# Designing a minibinder against an acyl-CoA thioesterase

The most distinctive residue at this site on acyl-CoA thioesterase is a phenylalanine, set on a helix beside a β-strand that is open to pairing with a binder. The starting design was a 65-residue minibinder.

Target sequence: MSATYRVEHVVTFAETNLVGNVYFAEYAKWQGICREQFLFDFAPATVESVSSGQLALVTLDCALKFHAEAFAGDVITIEMSLQATSRNRISMTFRYRRDDEVIATGSQSVACLRRTHAGLVPVPIPDDLTAALHTHR

Starting binder: SVEIVAPERIEFENFSVEIEVDEEGDTTLRIEAKSVDNFEEAWEFAVKVLKDPPPGFTLIIKVAD

Co-folded model of the target and the binder:
């Protein structure tokens, strides 16, 4: 079973046009926020490695499917499931709920890399992150 | 919305764009960045084109190989 993580977000006017719905890019921004909050909560050594430049978490893909529009003032519950898909890759899936309605779904994959003079090279998922993926808290 | 002529993808210098419509009438926009360094440019293209896509719409952005 993959780890599941939840974040509640109140949609702001800044995330919408003045009289309309949420810009699609905000959904992807919310994916990144969920990922980072998970790392802060459960993978502090991973966060330290990213901060020190020893590790880069590089997005390889991002997908979004829209089912219904969201508006300022909506409370969106974002449910993130995570799993390692290889020694250096993590896949995340997202459900965006308003009340009991799934209004969008998404996914992203990231690779664990290190910058070198010869380019980006794969490195293993850090141990604390591996443990966090396994136990979900 | 953006209309892109099938059957092929449109090639830009650093990414390609492809649109398909499924049997339900739902549109998928696929963008393939040629490298990790081109992901942001591909993303910015999507942002400029889509803004607020309709229900049923799917966006996929990925890095080639």

None of these binders was made or assayed, so every structure and binding effect here is a prediction.

Initially, the binder's helix and following loop covered target Phe24, Ala25 and Ala28, and the helix also reached target Val58, Thr59 and Asp61. The binder's last strand formed backbone hydrogen bonds with target Leu60, Cys62, Leu64 and Phe66. Every swap was in the binder, and each variant was built on and compared with the template, meaning the best design up to that point.

## The binder's helix and adjoining loop

Leu50→Gln, Lys51→Arg and Ile60→Tyr together left predicted affinity about level, and the template stayed. Gln50 gave up most of the leucine's contact with target Phe24. Arg51 kept the backbone hydrogen bond to that residue and added contact with target Tyr23, while Tyr60 settled against target Ala63. Losses and gains may have cancelled.

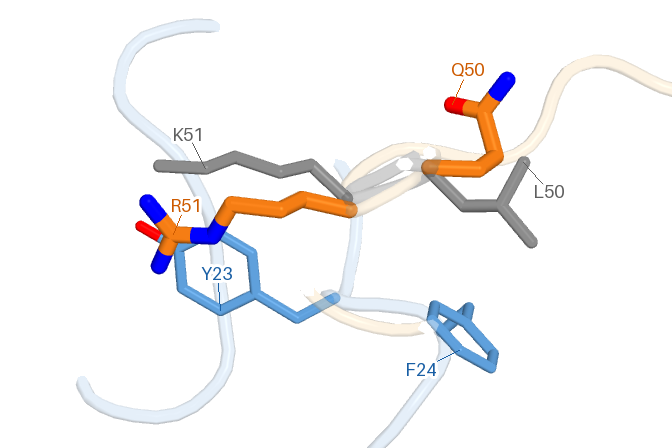
Lys51→Arg and Leu50→Gln near target Tyr23 and Phe24, with old side chains in gray, new ones in orange and target residues in blue. Each close-up shows one of several predicted models, with close polar atoms joined by dashes; the text counts only contacts that most of the models share.

Phe39→Lys decreased predicted affinity. The binder's ring had rested across target Thr59 and Asp61, whereas the lysine hydrogen-bonded to the backbone of Thr59. A lysine near an aspartate looks attractive, but no salt bridge appeared, and the new bond apparently did not repay the loss of a broad, flat contact.

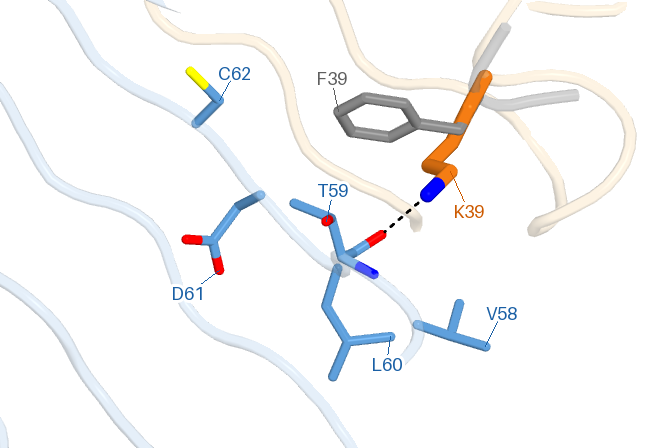
Phe39→Lys beside the target strand from Val58 to Cys62.

With Phe39→Ile and Lys62→Arg, the binder was less likely to bind, by the model. Arg62 lay against target Asp61 just as the lysine had, but Ile39 only grazed target Thr59 and Leu60. This suggests that position 39 needs a ring's reach and shape as well as hydrophobicity, although the isoleucine was not tried alone.

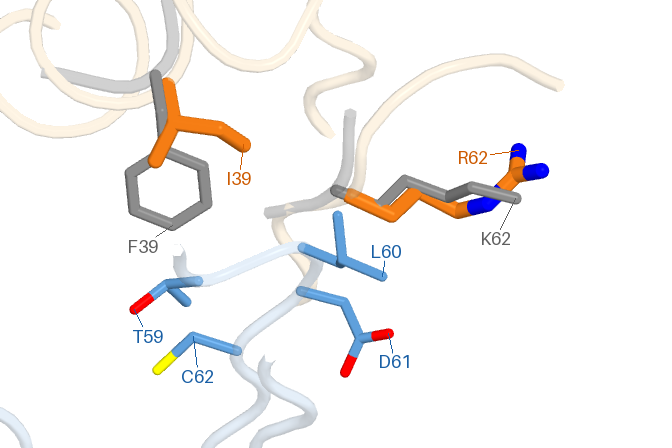
Phe39→Ile and Lys62→Arg with target Thr59, Leu60, Asp61 and Cys62.

## The paired strands and the helix beside them

Combining Val47→Glu, Ile60→Leu and Val63→Gln made no real difference to predicted affinity, so the template was unchanged. Binder residue 47 moved its contact from target Ala25 to Phe24, and residue 60 remained marginal. Gln63 lost the valine's side-chain contact with target Leu60 but kept the backbone hydrogen bond. Strand pairing uses main-chain atoms, which may explain the tolerance.

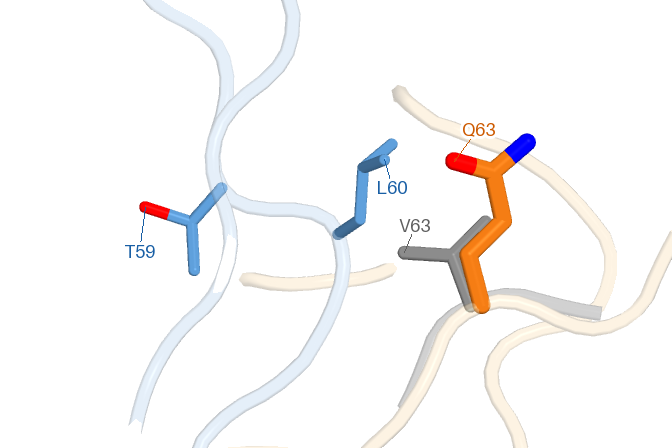
Val63→Gln opposite target Thr59 and Leu60.

Leu59→Met also left predicted affinity essentially where it was and was not adopted. The flexible methionine preserved the contact with target Phe24 and the backbone bond to target Leu64, and added side-chain contact with Leu64. Elsewhere, binder Val36 reached target Leu120 and binder Lys51 reached target Tyr23. Extra contacts did not automatically make a better design.

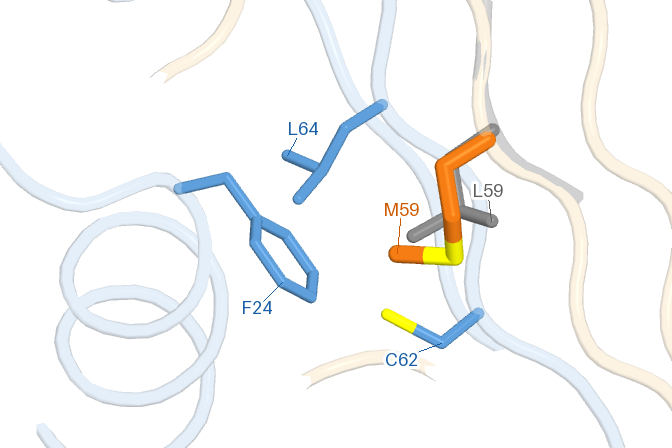
Leu59→Met among target Phe24, Cys62 and Leu64.

Predicted affinity decreased for Phe39→Lys paired with Val47→Thr. Lys39 again traded the ring's contacts for a hydrogen bond to the backbone of target Thr59, and Thr47 shifted from target Ala25 to Phe24. The lysine had already been unfavorable alone, so it could account for this result.

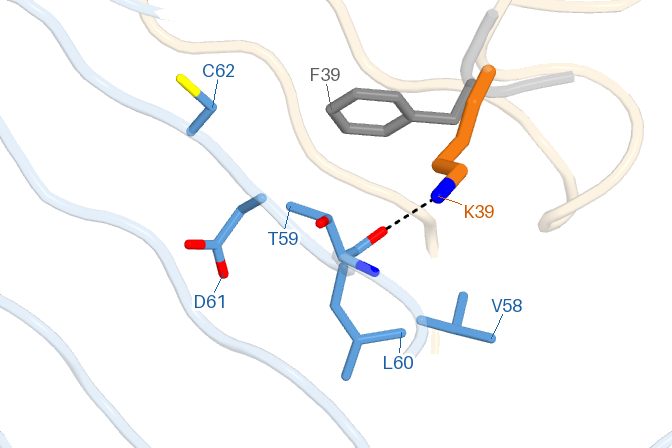
Phe39→Lys with target Val58 through Cys62, including Thr59 and Asp61.

Gly56→Ala with Phe57→Ile made the binder far less likely to bind, by the model. Both original residues had formed backbone hydrogen bonds with target Phe66, but this variant could not be placed reliably on the target, so its contacts are unknown. Glycine can adopt backbone angles that other residues resist, and one possibility is that the entry into the binder's strand needed that freedom.

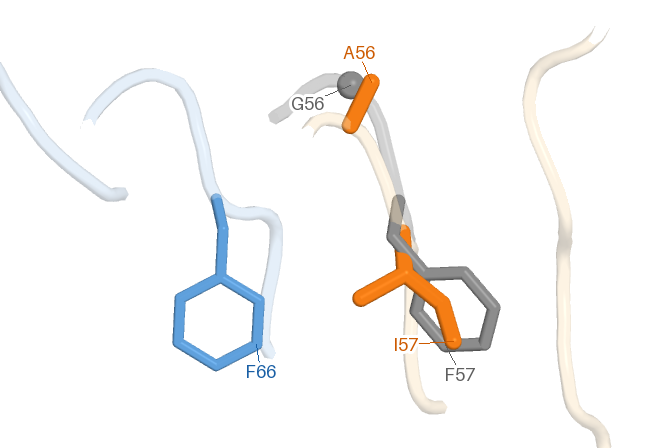
Gly56→Ala and Phe57→Ile near target Phe66.

The variant carrying Phe39→Gln, Lys51→Glu and Phe57→Tyr showed a decrease in predicted affinity. Like lysine, Gln39 bonded to the backbone of target Thr59 in place of the ring's contacts. Glu51 lost the backbone bond to target Phe24, while Tyr57 kept its own to target Phe66. Binder Trp43 gained contact with target Cys62, apparently too little to offset the losses at 39 and 51.

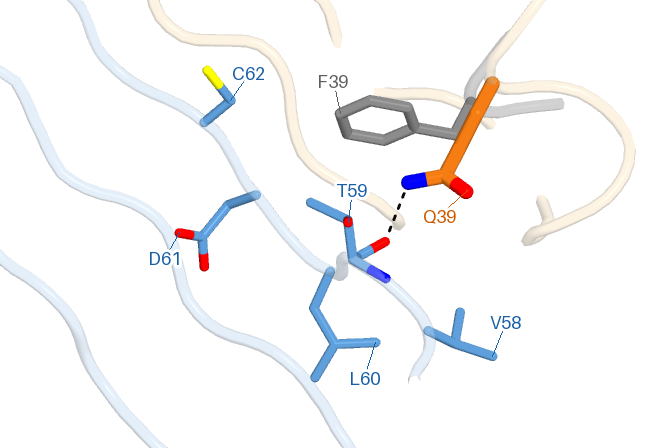
Phe39→Gln alongside target Thr59, Leu60 and Asp61.

## The two ends of the interface

Val36→Ile together with Pro53→Thr increased predicted affinity, and this variant became the template. Binder residue 36 moved from target Val58 to Leu60, a good nonpolar partner for the slightly larger isoleucine. Thr53 touched target Phe24 and Phe66, as the proline had. A better fit at 36 or a less constrained loop could be responsible, but neither swap was tested separately.

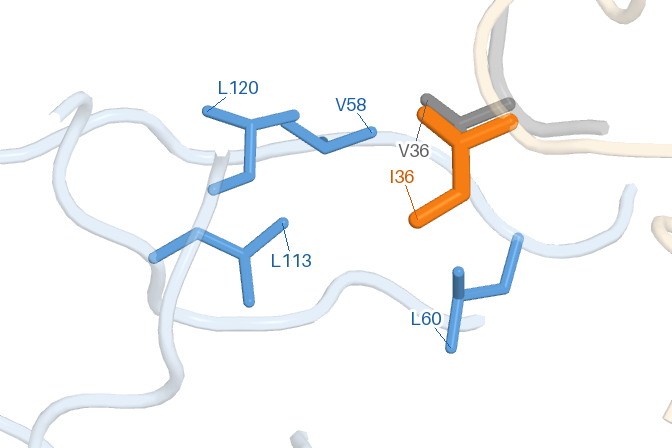
Val36→Ile near target Val58, Leu60, Leu113 and Leu120.

For Ile36→Glu, Leu50→Ala and Phe57→Leu, predicted affinity decreased sharply. Glu36 made only faint contact with target Leu60, while the smaller Ala50 and Leu57 still reached target Phe24 and Phe66, respectively. Binder Pro55 gained contact with target Glu69, and binder Asp52 no longer sat near that like charge. Putting a carboxylate by a nonpolar patch while shrinking two hydrophobic side chains probably outweighed that relief.

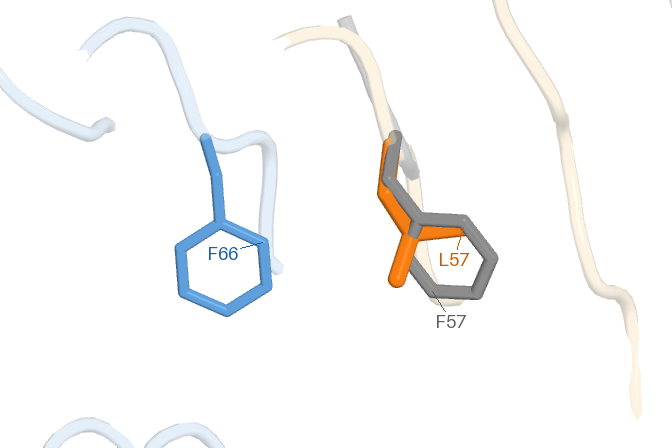
Phe57→Leu against target Phe66.

Phe57→Arg alone made binding less likely, by the model. The arginine kept both the backbone bond and side-chain contact with target Phe66. In the binder's loop, Lys51, Asp52 and Thr53 gained hydrogen bonds to target Phe24, Asn17 and Val22, respectively, and Asp52 left the vicinity of target Glu69. These contacts do not explain the decline, though a charged chain may be a poorer partner for Phe66 than another ring.

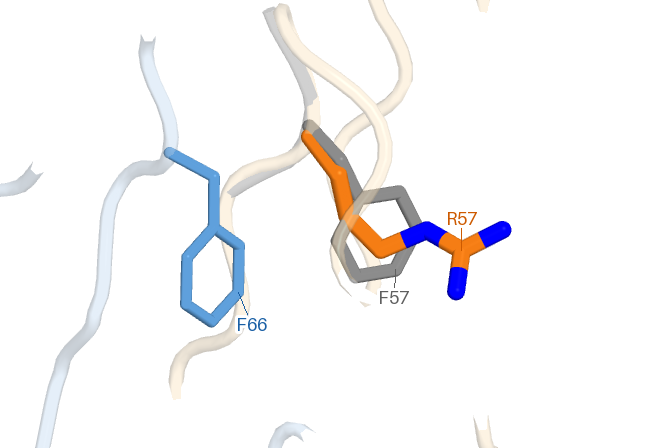
Phe57→Arg next to target Phe66.

A large decrease in predicted affinity followed Asp52→Glu and Pro55→Lys. Glu52 escaped the like charge of target Glu69 and hydrogen-bonded to target Asn17, and binder Lys51 gained a backbone bond to target Phe24. However, Lys55 largely lost the proline's contact with target His67, and binder Phe57 lost its side-chain contact with target Phe66. The rigid proline may have helped position the start of the strand.

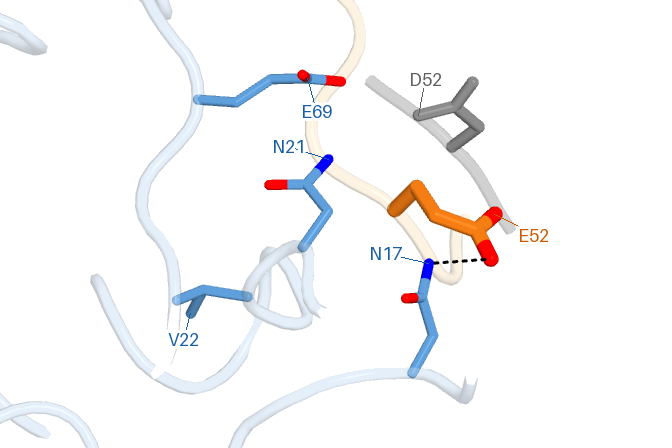
Asp52→Glu among target Asn17, Asn21, Val22 and Glu69.

## The helix face and its surroundings

Leu29→Met, Phe39→Tyr and Trp43→Phe gave a binder that was more likely to bind, by the model, and it took over as the template. Tyr39 kept a ring against target Thr59, Leu60 and Asp61. Phe43 covered target Phe24, Ala25 and Ala28 as the bulkier tryptophan had, and residue 29 had no consistent target contact before or after. Binder Asp52 gained a hydrogen bond to target Asn17. The aromatic pair may have fitted better, but no single swap can take the credit.

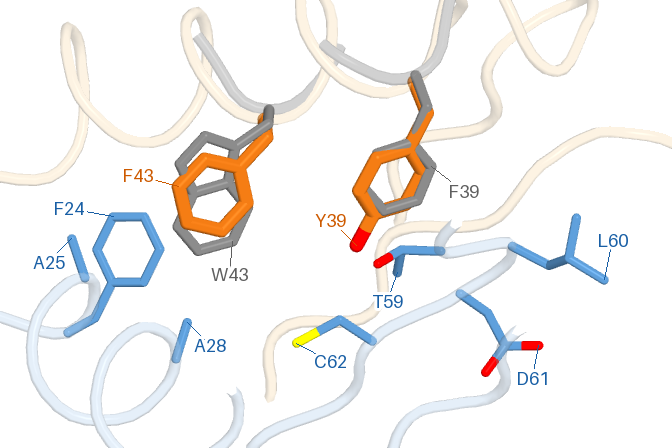
Phe39→Tyr and Trp43→Phe with target Phe24, Ala25, Ala28 and Thr59 through Cys62.

When Ile36→Tyr was combined with Gly56→Ile, predicted affinity decreased steeply. Tyr36 extended its reach beyond target Leu60 to Val58 and Leu113, but Ile56 lost the glycine's backbone bond to target Phe66. Binder Phe43 and Ala46 came away from target Phe24, although binder Phe57 now touched it, and binder Asp52 lost its bond to target Asn17. Either added bulk could have displaced the binder, and the result fits the earlier suspicion about glycine.

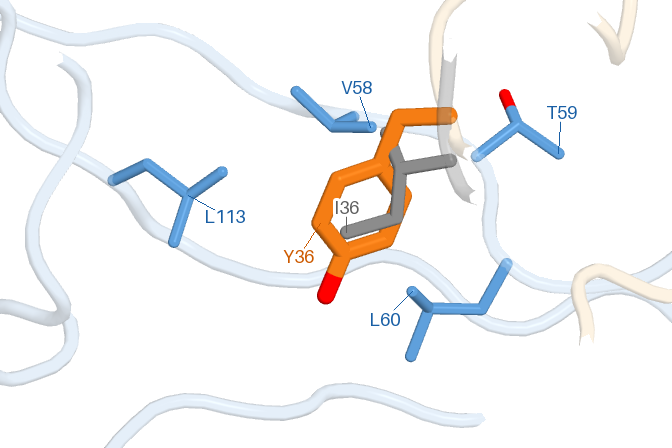
Ile36→Tyr among target Val58, Thr59, Leu60 and Leu113.

Ala46→Leu plus Thr58→Glu left the binder less likely to bind, by the model. Glu58 made fuller contact with target Lys65 than the threonine had, a seemingly suitable charge match. Leu46 still touched target Phe24, but neighboring binder Val47 no longer did. The leucine may have crowded that ring, or the strand may have missed threonine's preference for β-structure.

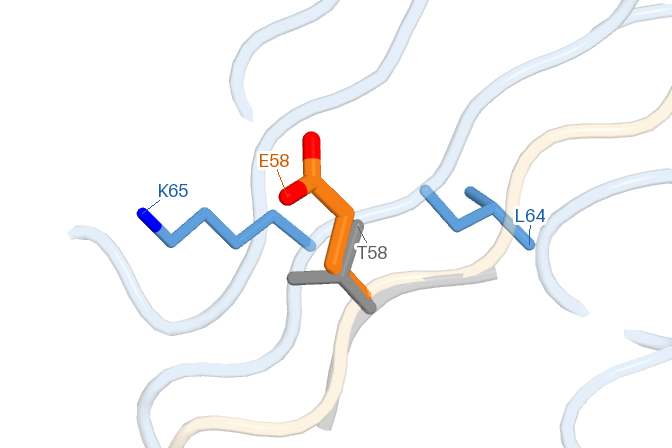
Thr58→Glu beside target Leu64 and Lys65.

Leu50→Arg, Ile60→Ala and Val63→Ile greatly decreased predicted affinity. Arg50 only brushed target Phe24, Ala60 stayed marginal, and Ile63 kept the valine's contacts with target Leu60. Binder Lys51 gained contact with target Tyr23 and a backbone bond to Phe24. Gln50 had loosened the Phe24 contact without a net penalty, so that loss alone is an incomplete explanation. The new charge, or a strand weakened by alanine, may have contributed.

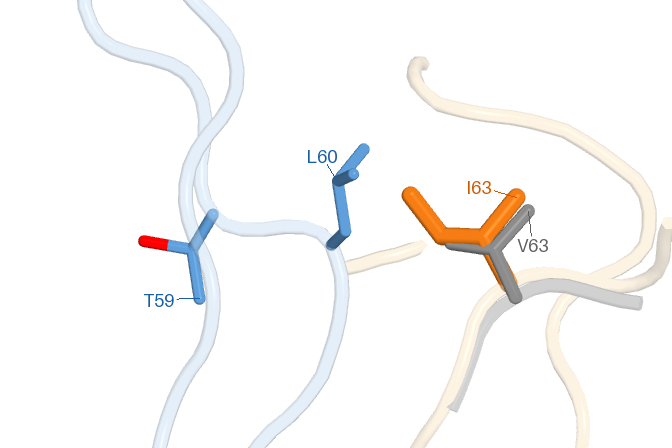
Val63→Ile across from target Thr59 and Leu60.

Predicted affinity decreased with Asp52→Thr and Ile60→Met. Thr52 removed the like-charge pairing with target Glu69, but it merely touched target Asn17 and Asn21 where the aspartate had hydrogen-bonded to both. Met60 remained peripheral. Binder Ile36 gained contact with target Leu120, and binder Lys51 with target Tyr23 and the Phe24 backbone. The aspartate's bonds were probably worth more than its repulsion cost.

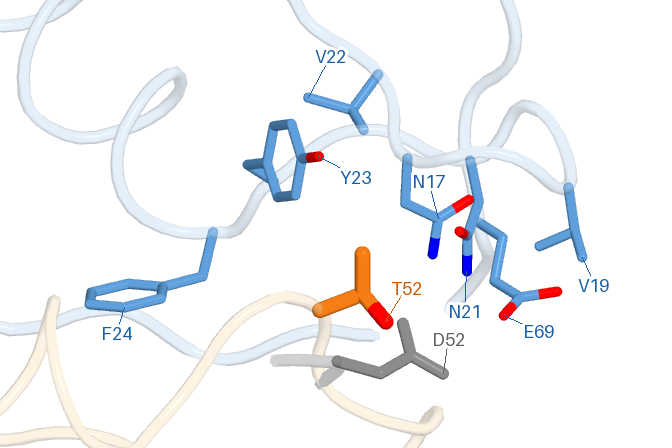
Asp52→Thr near target Asn17, Asn21 and Glu69.

Glu11→Asp increased predicted affinity and was carried into the template. This position, on the binder's first strand, had no lasting target contact with either side chain, so the contacts offer no explanation. An indirect effect on the binder's fold is possible.

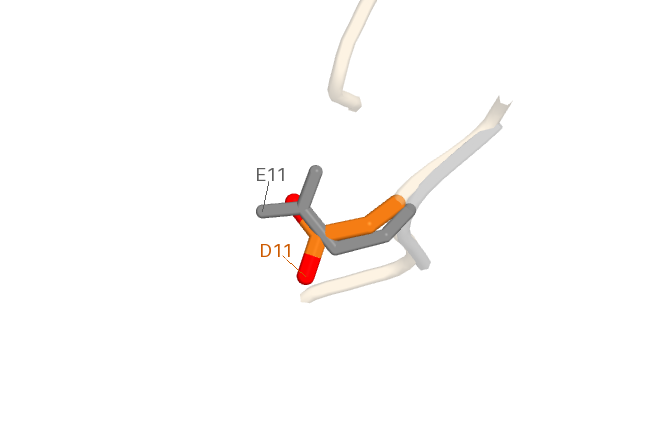
Glu11→Asp, with no target residue close enough to be drawn.

## What this target wants

That variant was the best overall, far more likely to bind than the starting design, by the model, and its interface was confidently predicted. It carried Glu11→Asp, Leu29→Met, Val36→Ile, Phe39→Tyr, Trp43→Phe and Pro53→Thr.

Final binder: SVEIVAPERIDFENFSVEIEVDEEGDTTMRIEAKSIDNYEEAFEFAVKVLKDTPPGFTLIIKVAD

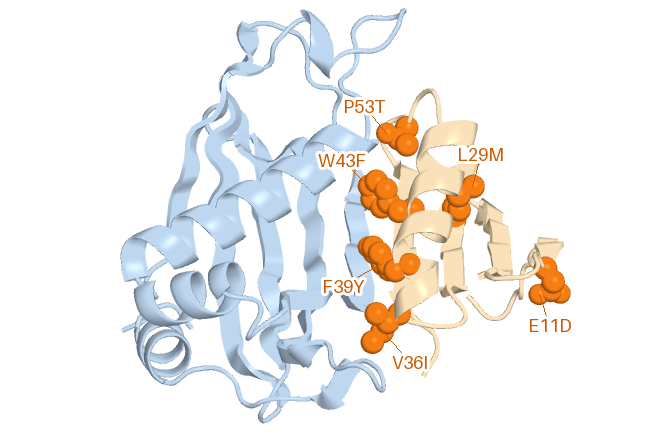
The whole final complex, with the target in pale blue, the binder in pale orange and side chains that differ from the start as orange spheres.

The predictions favor a nonpolar cover for target Phe24, supplied here by binder Phe43, Ala46, Val47, Leu50 and Leu59. They also favor unbroken backbone pairing from binder residues 56, 57, 59, 61 and 63 to target Phe66, Leu64, Cys62 and Leu60.

Among binder side chains, the clearest preferences were for aromatic rings at 39, over target Thr59 to Asp61, and at 57, against target Phe66. Evidence from combined swaps also favors a medium-sized hydrophobic residue at 36 for target Leu60, aspartate at 52 for target Asn17 and Asn21, and proline and glycine at 55 and 56.

The predictions argue against replacing those rings with charged chains, adding a side chain at 56, or giving up close nonpolar contact for an extra hydrogen bond or relief from a like charge.